Client: What is the starting design, and how does it sit on its target?

Consultant: It is an 87-residue minibinder against an archaeal ribosomal protein eL8/eL30/eS12/Gadd45 domain-containing protein.

Target: MERVKKAIEEGRAQFGAKQSIEAMKNRNAEIVVVAKDSPEFKSAQYYQQAGGVEIITLDRSEDIRTFCKKPFKISMLVVLKTKKANKADKDEK

Starting design: MEEYLRILGIDPQQFENLVDWLIEQAKKFSSRRAFERLLRRELREFLNANAPGFSADSPDLSPEGLLRHYAARRIYRYILRATAPYF

In silico complex, binder last:
């Protein structure tokens, strides 16, 4: 959770299930935080098996909201990769 | 306003929470331009988190996507009007 908090402060996080799933599909998701009460909870677990993302689960969307200090509920968010996972040249899009 | 929330699939309570919070922020800002930057950022994040299937960051040029983007712009203007008295 410390890395997630830092990423939010640095502007590397995106909120929302659509953005999070797209990032996982594009292999650009470093960490995904998802609530058990999210409609997309099973989708997050599916993409976890598909590749290379750390999934953090909280019980409720309210817990994610409180963590992010937002006035609205957040059921899923993603921390985007700032570098390639394999650490190589900066040959990426 | 209820029509635009329905088009985007937004829970009215979550929208009310956002608007109330933004009004309190507007009272604290001395610069309208600075507040508008906050507003655009918070609304983008809100829509991404609370409008099912919508992405403010990935334009959808289909007829349904254009309708949703129009609804998002109407919401933005509504909030601008609601916060204008503080500037």

Every structure and effect here is computed, with no experimental confirmation. The binder's second and third helices meet the target's Lys70–Lys73 loop. Binder Trp21 rests on target Pro71, while binder Leu18, Phe46 and Ala49 gather around target Phe72. Binder Gln14 and Asn50 hydrogen-bond to the target's Lys73 backbone, and binder Glu42 and Glu45 form salt bridges with its Lys70. Binder Asn48 and the following loop reach target Lys18 and Gln19.

Client: Does L18Y+A56S+D57N strengthen or weaken the complex?

Consultant: It is predicted to weaken it, so the start remains the working design. Binder Tyr18 reaches target Pro71 as well as Phe72. In the binder's loop, Ser56 and Asn57 hydrogen-bond to target Gln19, previously only grazed from there, and Asn57 also bonds to target Gln14. However, the binder's own Gln14 loses its hold on target Lys73, which may outweigh those gains. No single edit can be blamed.

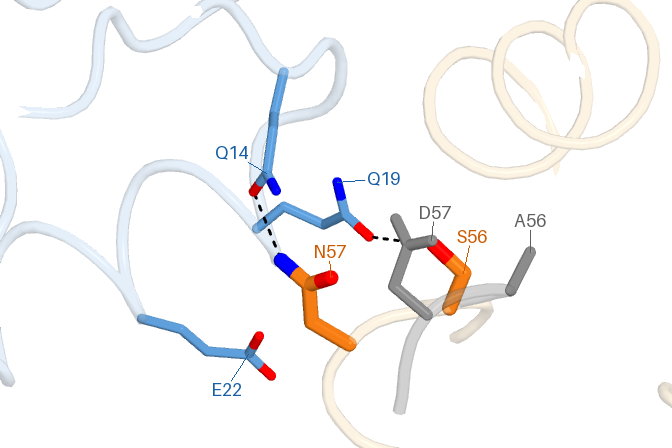
D57N and A56S near target Gln14, Gln19 and Glu22, with old side chains gray, new ones orange and target residues blue. Here and below, any dashes link polar atoms that lie close in one sampled model; the discussion ignores those that don't recur across predictions.

Client: Is S55D expected to increase affinity?

Consultant: No change is expected. Like serine, aspartate at this binder loop position lies against target Lys18. It adds a hydrogen bond to target Gln19 but approaches the negative Glu22, so the effects may cancel. Ser55 stays.

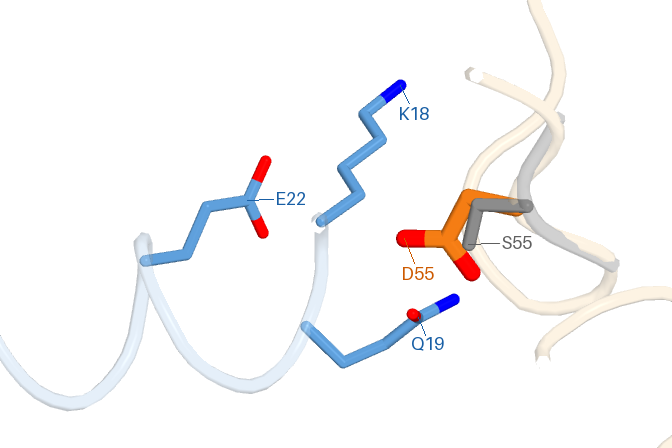
S55D near target Lys18, Gln19 and Glu22, with the old binder laid onto the new pose.

Client: How would you classify binding after S58A?

Consultant: Unchanged, by prediction. Neither side chain at this binder loop position makes lasting contact with the target, although binder Glu42 gains packing against target Lys70. Ser58 stays.

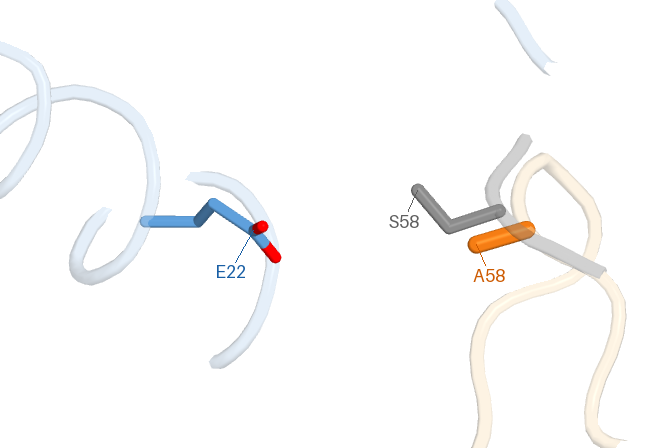
S58A with target Glu22.

Client: Is Q14H+E42D+E45T worse at binding than the working design?

Consultant: Yes, it is predicted to be far worse, with no reliable pose. The edits alter the binder residues that hold target Lys73, Lys70 and Phe15. Shorter side chains at 42 and 45 may fall short of Lys70, but the effects cannot be separated.

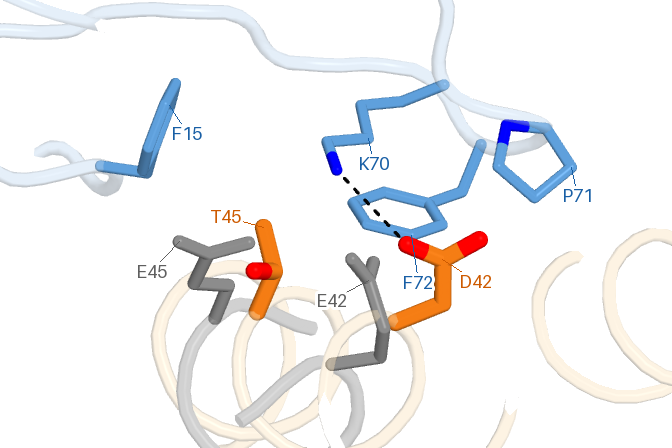
E45T and E42D near target Phe15, Lys70, Pro71 and Phe72.

Client: Is L18D+N50Q+D57E bad news for binding?

Consultant: Yes, very bad news in the prediction, which settles on no clear arrangement. A charge replaces the leucine against target Phe72, and the amide bonded to target Lys73 lengthens. Either could hurt, and the edit at the marginal binder position 57 cannot be excluded.

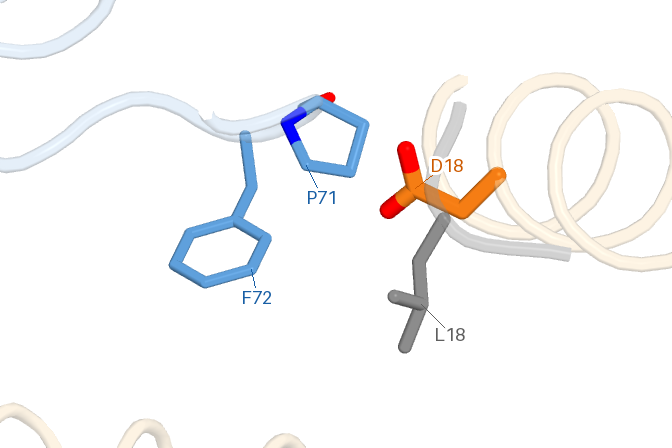
L18D near target Pro71 and Phe72, with the variant laid onto the earlier design's pose.

Client: Can you tell me whether N48H improves or worsens binding?

Consultant: It improves predicted binding and joins the working design. Histidine, in the binder's third helix, gives up asparagine's hydrogen bond to target Gln19 but still packs there, while the backbone of binder Phe54 gains a bond to Gln19. The ring may position that glutamine more favorably.

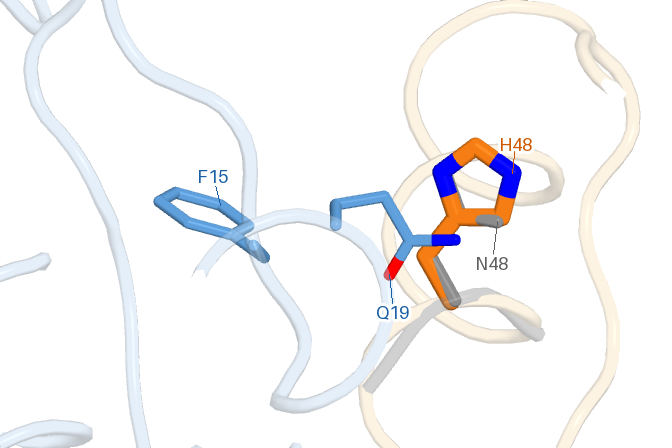
N48H near target Phe15 and Gln19.

Client: Does Q14I strengthen or weaken the complex?

Consultant: It weakens it greatly in the prediction, leaving no dependable pose. Binder Gln14, in the second helix, lies against target Lys73 and bonds to its backbone. Isoleucine's side chain cannot make that bond, which probably matters.

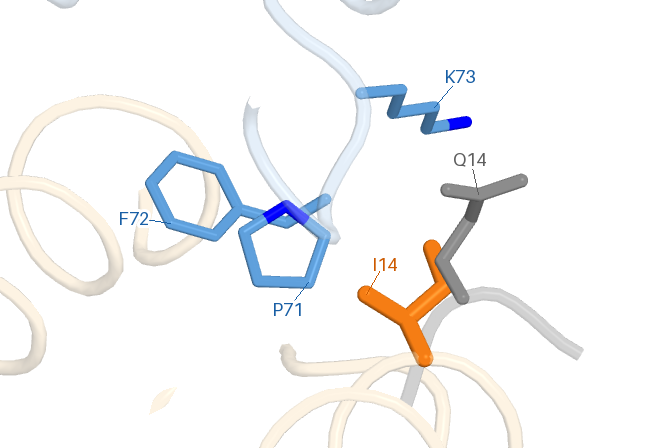
Q14I near target Pro71, Phe72 and Lys73.

Client: Should N50W increase affinity?

Consultant: No, a large decrease is expected, and the binder's placement becomes uncertain. Binder Asn50 holds the target's Lys73 backbone from the third helix. A bulky indole probably cannot fit where that small amide does.

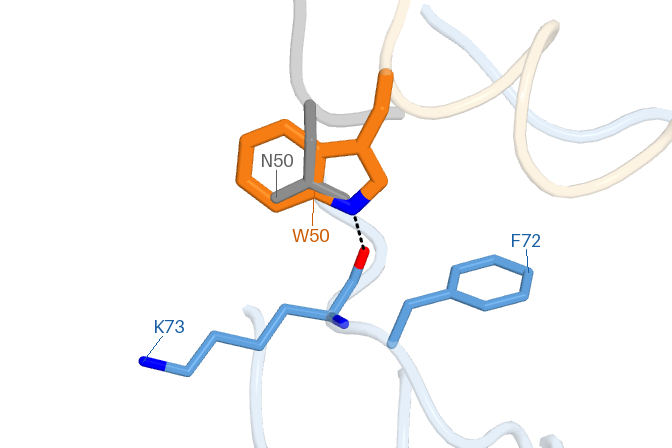
N50W near target Phe72 and Lys73.

Client: How would you classify binding after E42N+I75L+Y78R?

Consultant: Increased, by prediction, and all three are carried forward. Binder position 42 trades its salt bridge with target Lys70 for a neutral hydrogen bond. Positions 75 and 78, in the binder's fourth helix, have no lasting target contact before or after. They could act through the fold, so Asn42 cannot take sole credit.

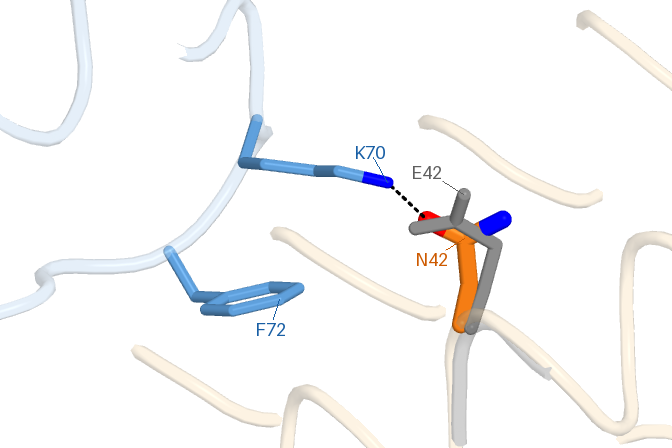
E42N near target Lys70 and Phe72.

Client: Is R41S worse at binding than the working design?

Consultant: No, it is predicted to be equivalent. Binder Arg41, in the third helix, bonds to the target's Ile8 backbone but sits near its positive Lys70. Serine removes both attraction and repulsion, perhaps an even trade. Arg41 stays.

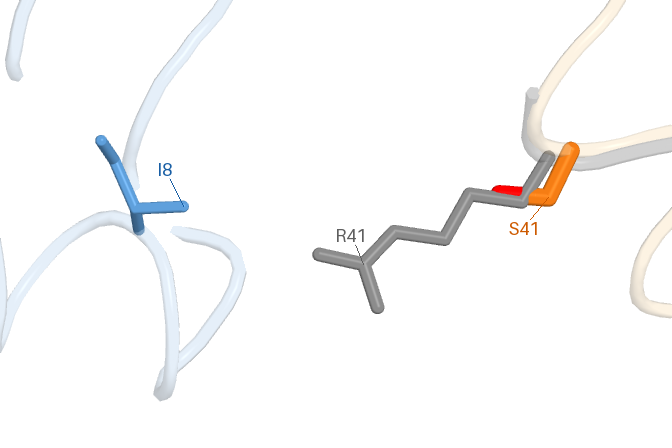
R41S with target Ile8.

Client: Is E45Q bad news for binding?

Consultant: No, it is predicted to be good news, and the working design adopts it. Glutamine, in the binder's third helix, still rests on target Phe15 and replaces the salt bridge to Lys70 with a hydrogen bond. Binder Arg44 also gains packing on target Ala88. A neutral amide may be easier to bury beside an aromatic ring than a charge.

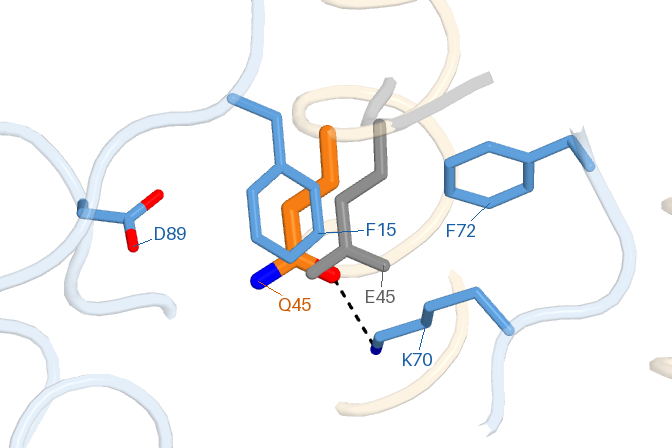
E45Q near target Phe15, Lys70, Phe72 and Asp89.

Client: Does W21A improve or worsen binding?

Consultant: It worsens predicted binding sharply, and no convincing pose emerges. Binder Trp21, in the second helix, covers target Pro71. Aromatic faces suit proline rings, and alanine's methyl group probably leaves that surface bare.

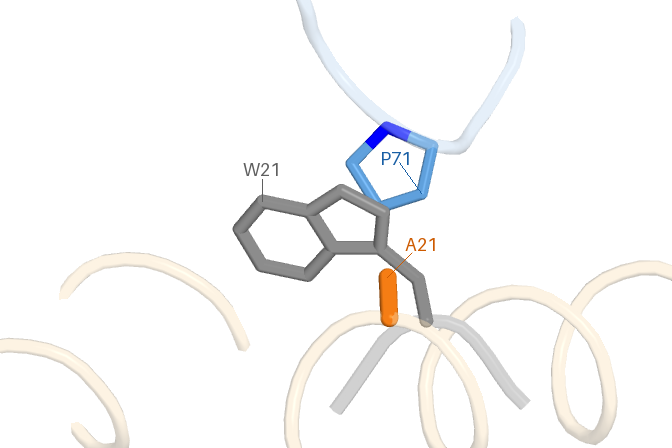
W21A with target Pro71.

Client: Does R44E strengthen or weaken the complex?

Consultant: Neither, in the prediction. Binder Arg44, in the third helix, packs against target Ala88, bonds to its backbone and forms a salt bridge with Asp89. Glutamate keeps none of this, suggesting these contacts are dispensable. Arg44 stays.

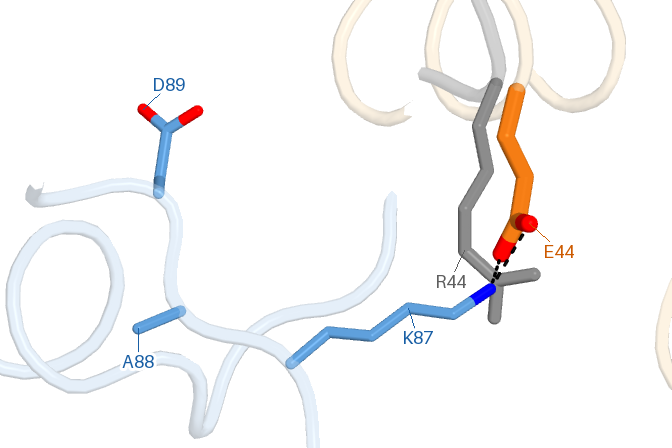
R44E near target Lys87, Ala88 and Asp89.

Client: Is R40A expected to increase affinity?

Consultant: No change is expected. Binder Arg40, also in the third helix, only brushes target Asp91, so alanine has little to lose. Neighboring Arg41 picks up contact with target Lys90, without evident benefit. Arg40 stays.

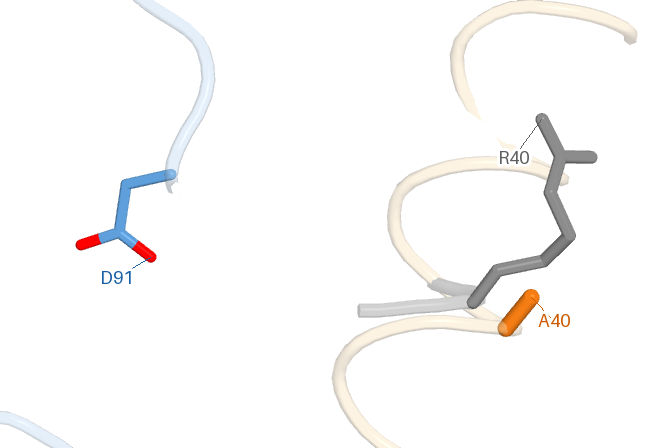
R40A with target Asp91.

Client: How would you classify binding after Q45H?

Consultant: Greatly decreased, by prediction. Histidine still touches target Phe15 but loses glutamine's hydrogen bond to Lys70, and binder Arg44 no longer packs on target Ala88. Glutamate and glutamine both reach Lys70, so this position seems to need a flexible polar side chain of their length.

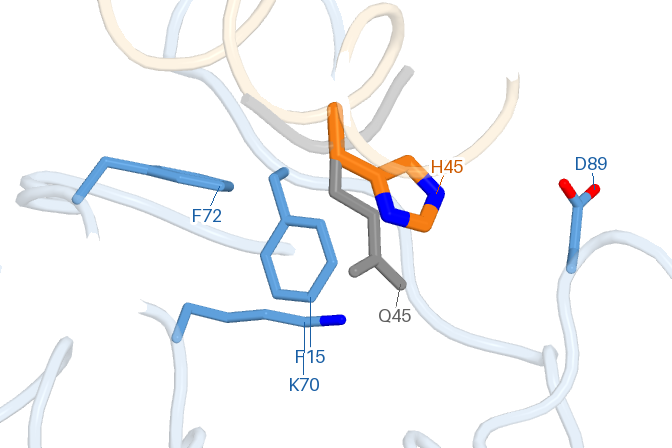
Q45H near target Phe15, Lys70, Phe72 and Asp89.

Client: Is R44N worse at binding than the working design?

Consultant: Yes, it is predicted to be worse. Asparagine loses the contacts with target Ala88 and Asp89, but so does glutamate, without penalty. Here binder Phe54 also loses its backbone bond to target Gln19, which may account for the difference.

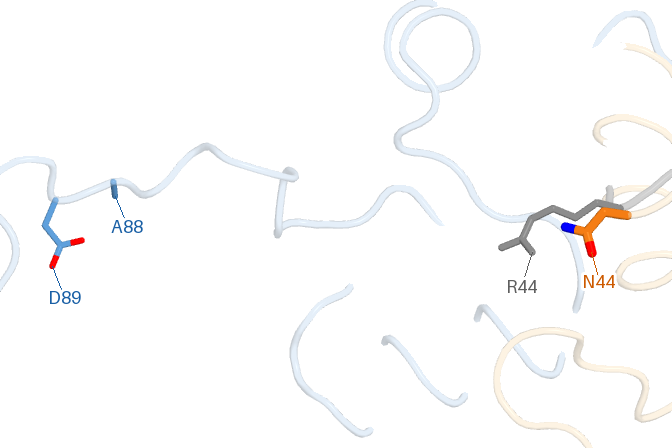
R44N near target Ala88 and Asp89.

Client: Is L18A bad news for binding?

Consultant: Yes, the prediction says so. Binder Leu18, in the second helix, presses against target Phe72, whereas alanine only skims it and Pro71. That probably leaves a gap in the hydrophobic patch.

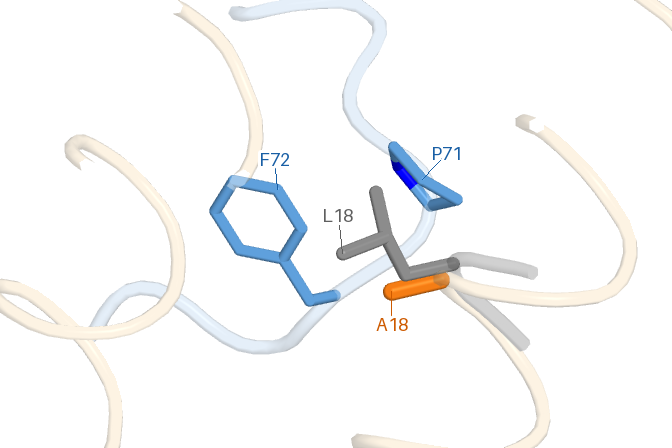
L18A near target Pro71 and Phe72.

Client: Does L18F improve or worsen binding?

Consultant: It worsens predicted binding by a large margin. Phenylalanine contacts target Pro71 as well as Phe72, and binder Gln45 gains contact with Phe72 and a bond to the target's Asp89 backbone. However, binder Asn42 loses its bond to target Lys70. The larger ring may shift the target's loop, which would also fit the earlier variant containing tyrosine.

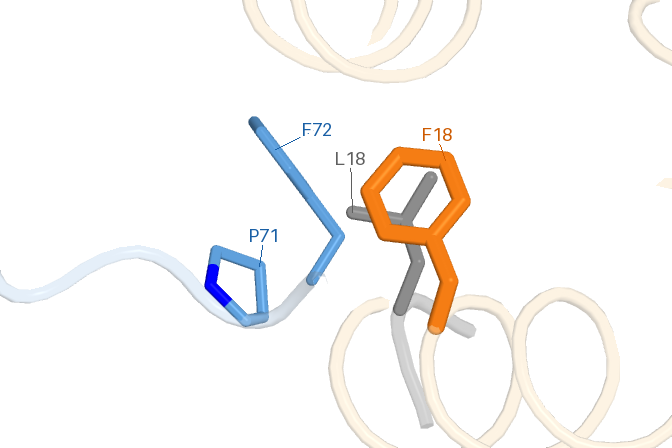
L18F near target Pro71 and Phe72.

Client: Does H48M strengthen or weaken the complex?

Consultant: It is predicted to weaken it. Methionine lies against target Gln19 as histidine does, but binder Arg44 and Ser55 lose their packing on target Ala88 and Lys18, respectively. A rigid polar ring may organize this region better than a flexible chain.

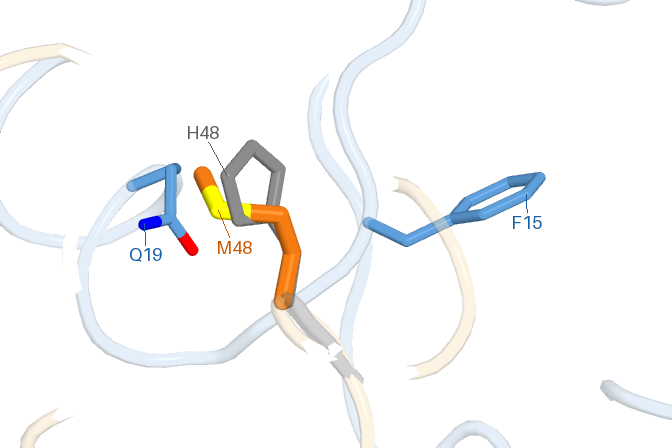
H48M near target Phe15 and Gln19.

Client: Which design comes out best overall?

Consultant: The one carrying E42N+E45Q+N48H+I75L+Y78R. It has a confidently modelled interface and is predicted to bind far better than the start.

Final design: MEEYLRILGIDPQQFENLVDWLIEQAKKFSSRRAFERLLRRNLRQFLHANAPGFSADSPDLSPEGLLRHYAARRLYRRILRATAPYF

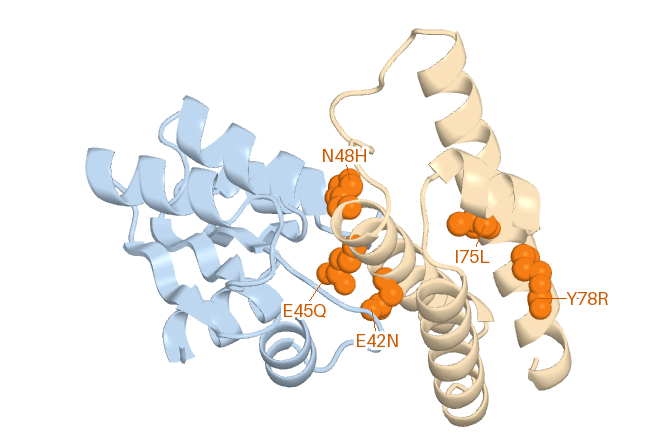
The final complex, with the target pale blue, the binder pale orange and side chains that differ from the start as orange spheres.

Client: What does this target want from a binder?

Consultant: The predictions favor a close fit around the target's Lys70–Lys73 loop. On the binder, that means a broad aromatic at 21 over Pro71 and a medium-sized aliphatic at 18 against Phe72, alongside the untested Phe46 and Ala49. Binder Gln14 and Asn50 supply amides for the target's Lys73 backbone. At target Lys70, a neutral hydrogen bond from binder Gln45 is preferred to a salt bridge, and Asn42 does similar work, though its benefit is not isolated. Beside target Gln19, histidine is the best side chain tried at binder position 48.

Binder positions 40, 41, 55 and 58 tolerate the edits tried, while 44 accepts glutamate but not asparagine. The predictions argue against shrinking Trp21, shrinking or enlarging Leu18, putting hydrophobic side chains at 14 or 50, and placing histidine at 45. Extra contacts offer little when they come at the cost of the hold on that target loop.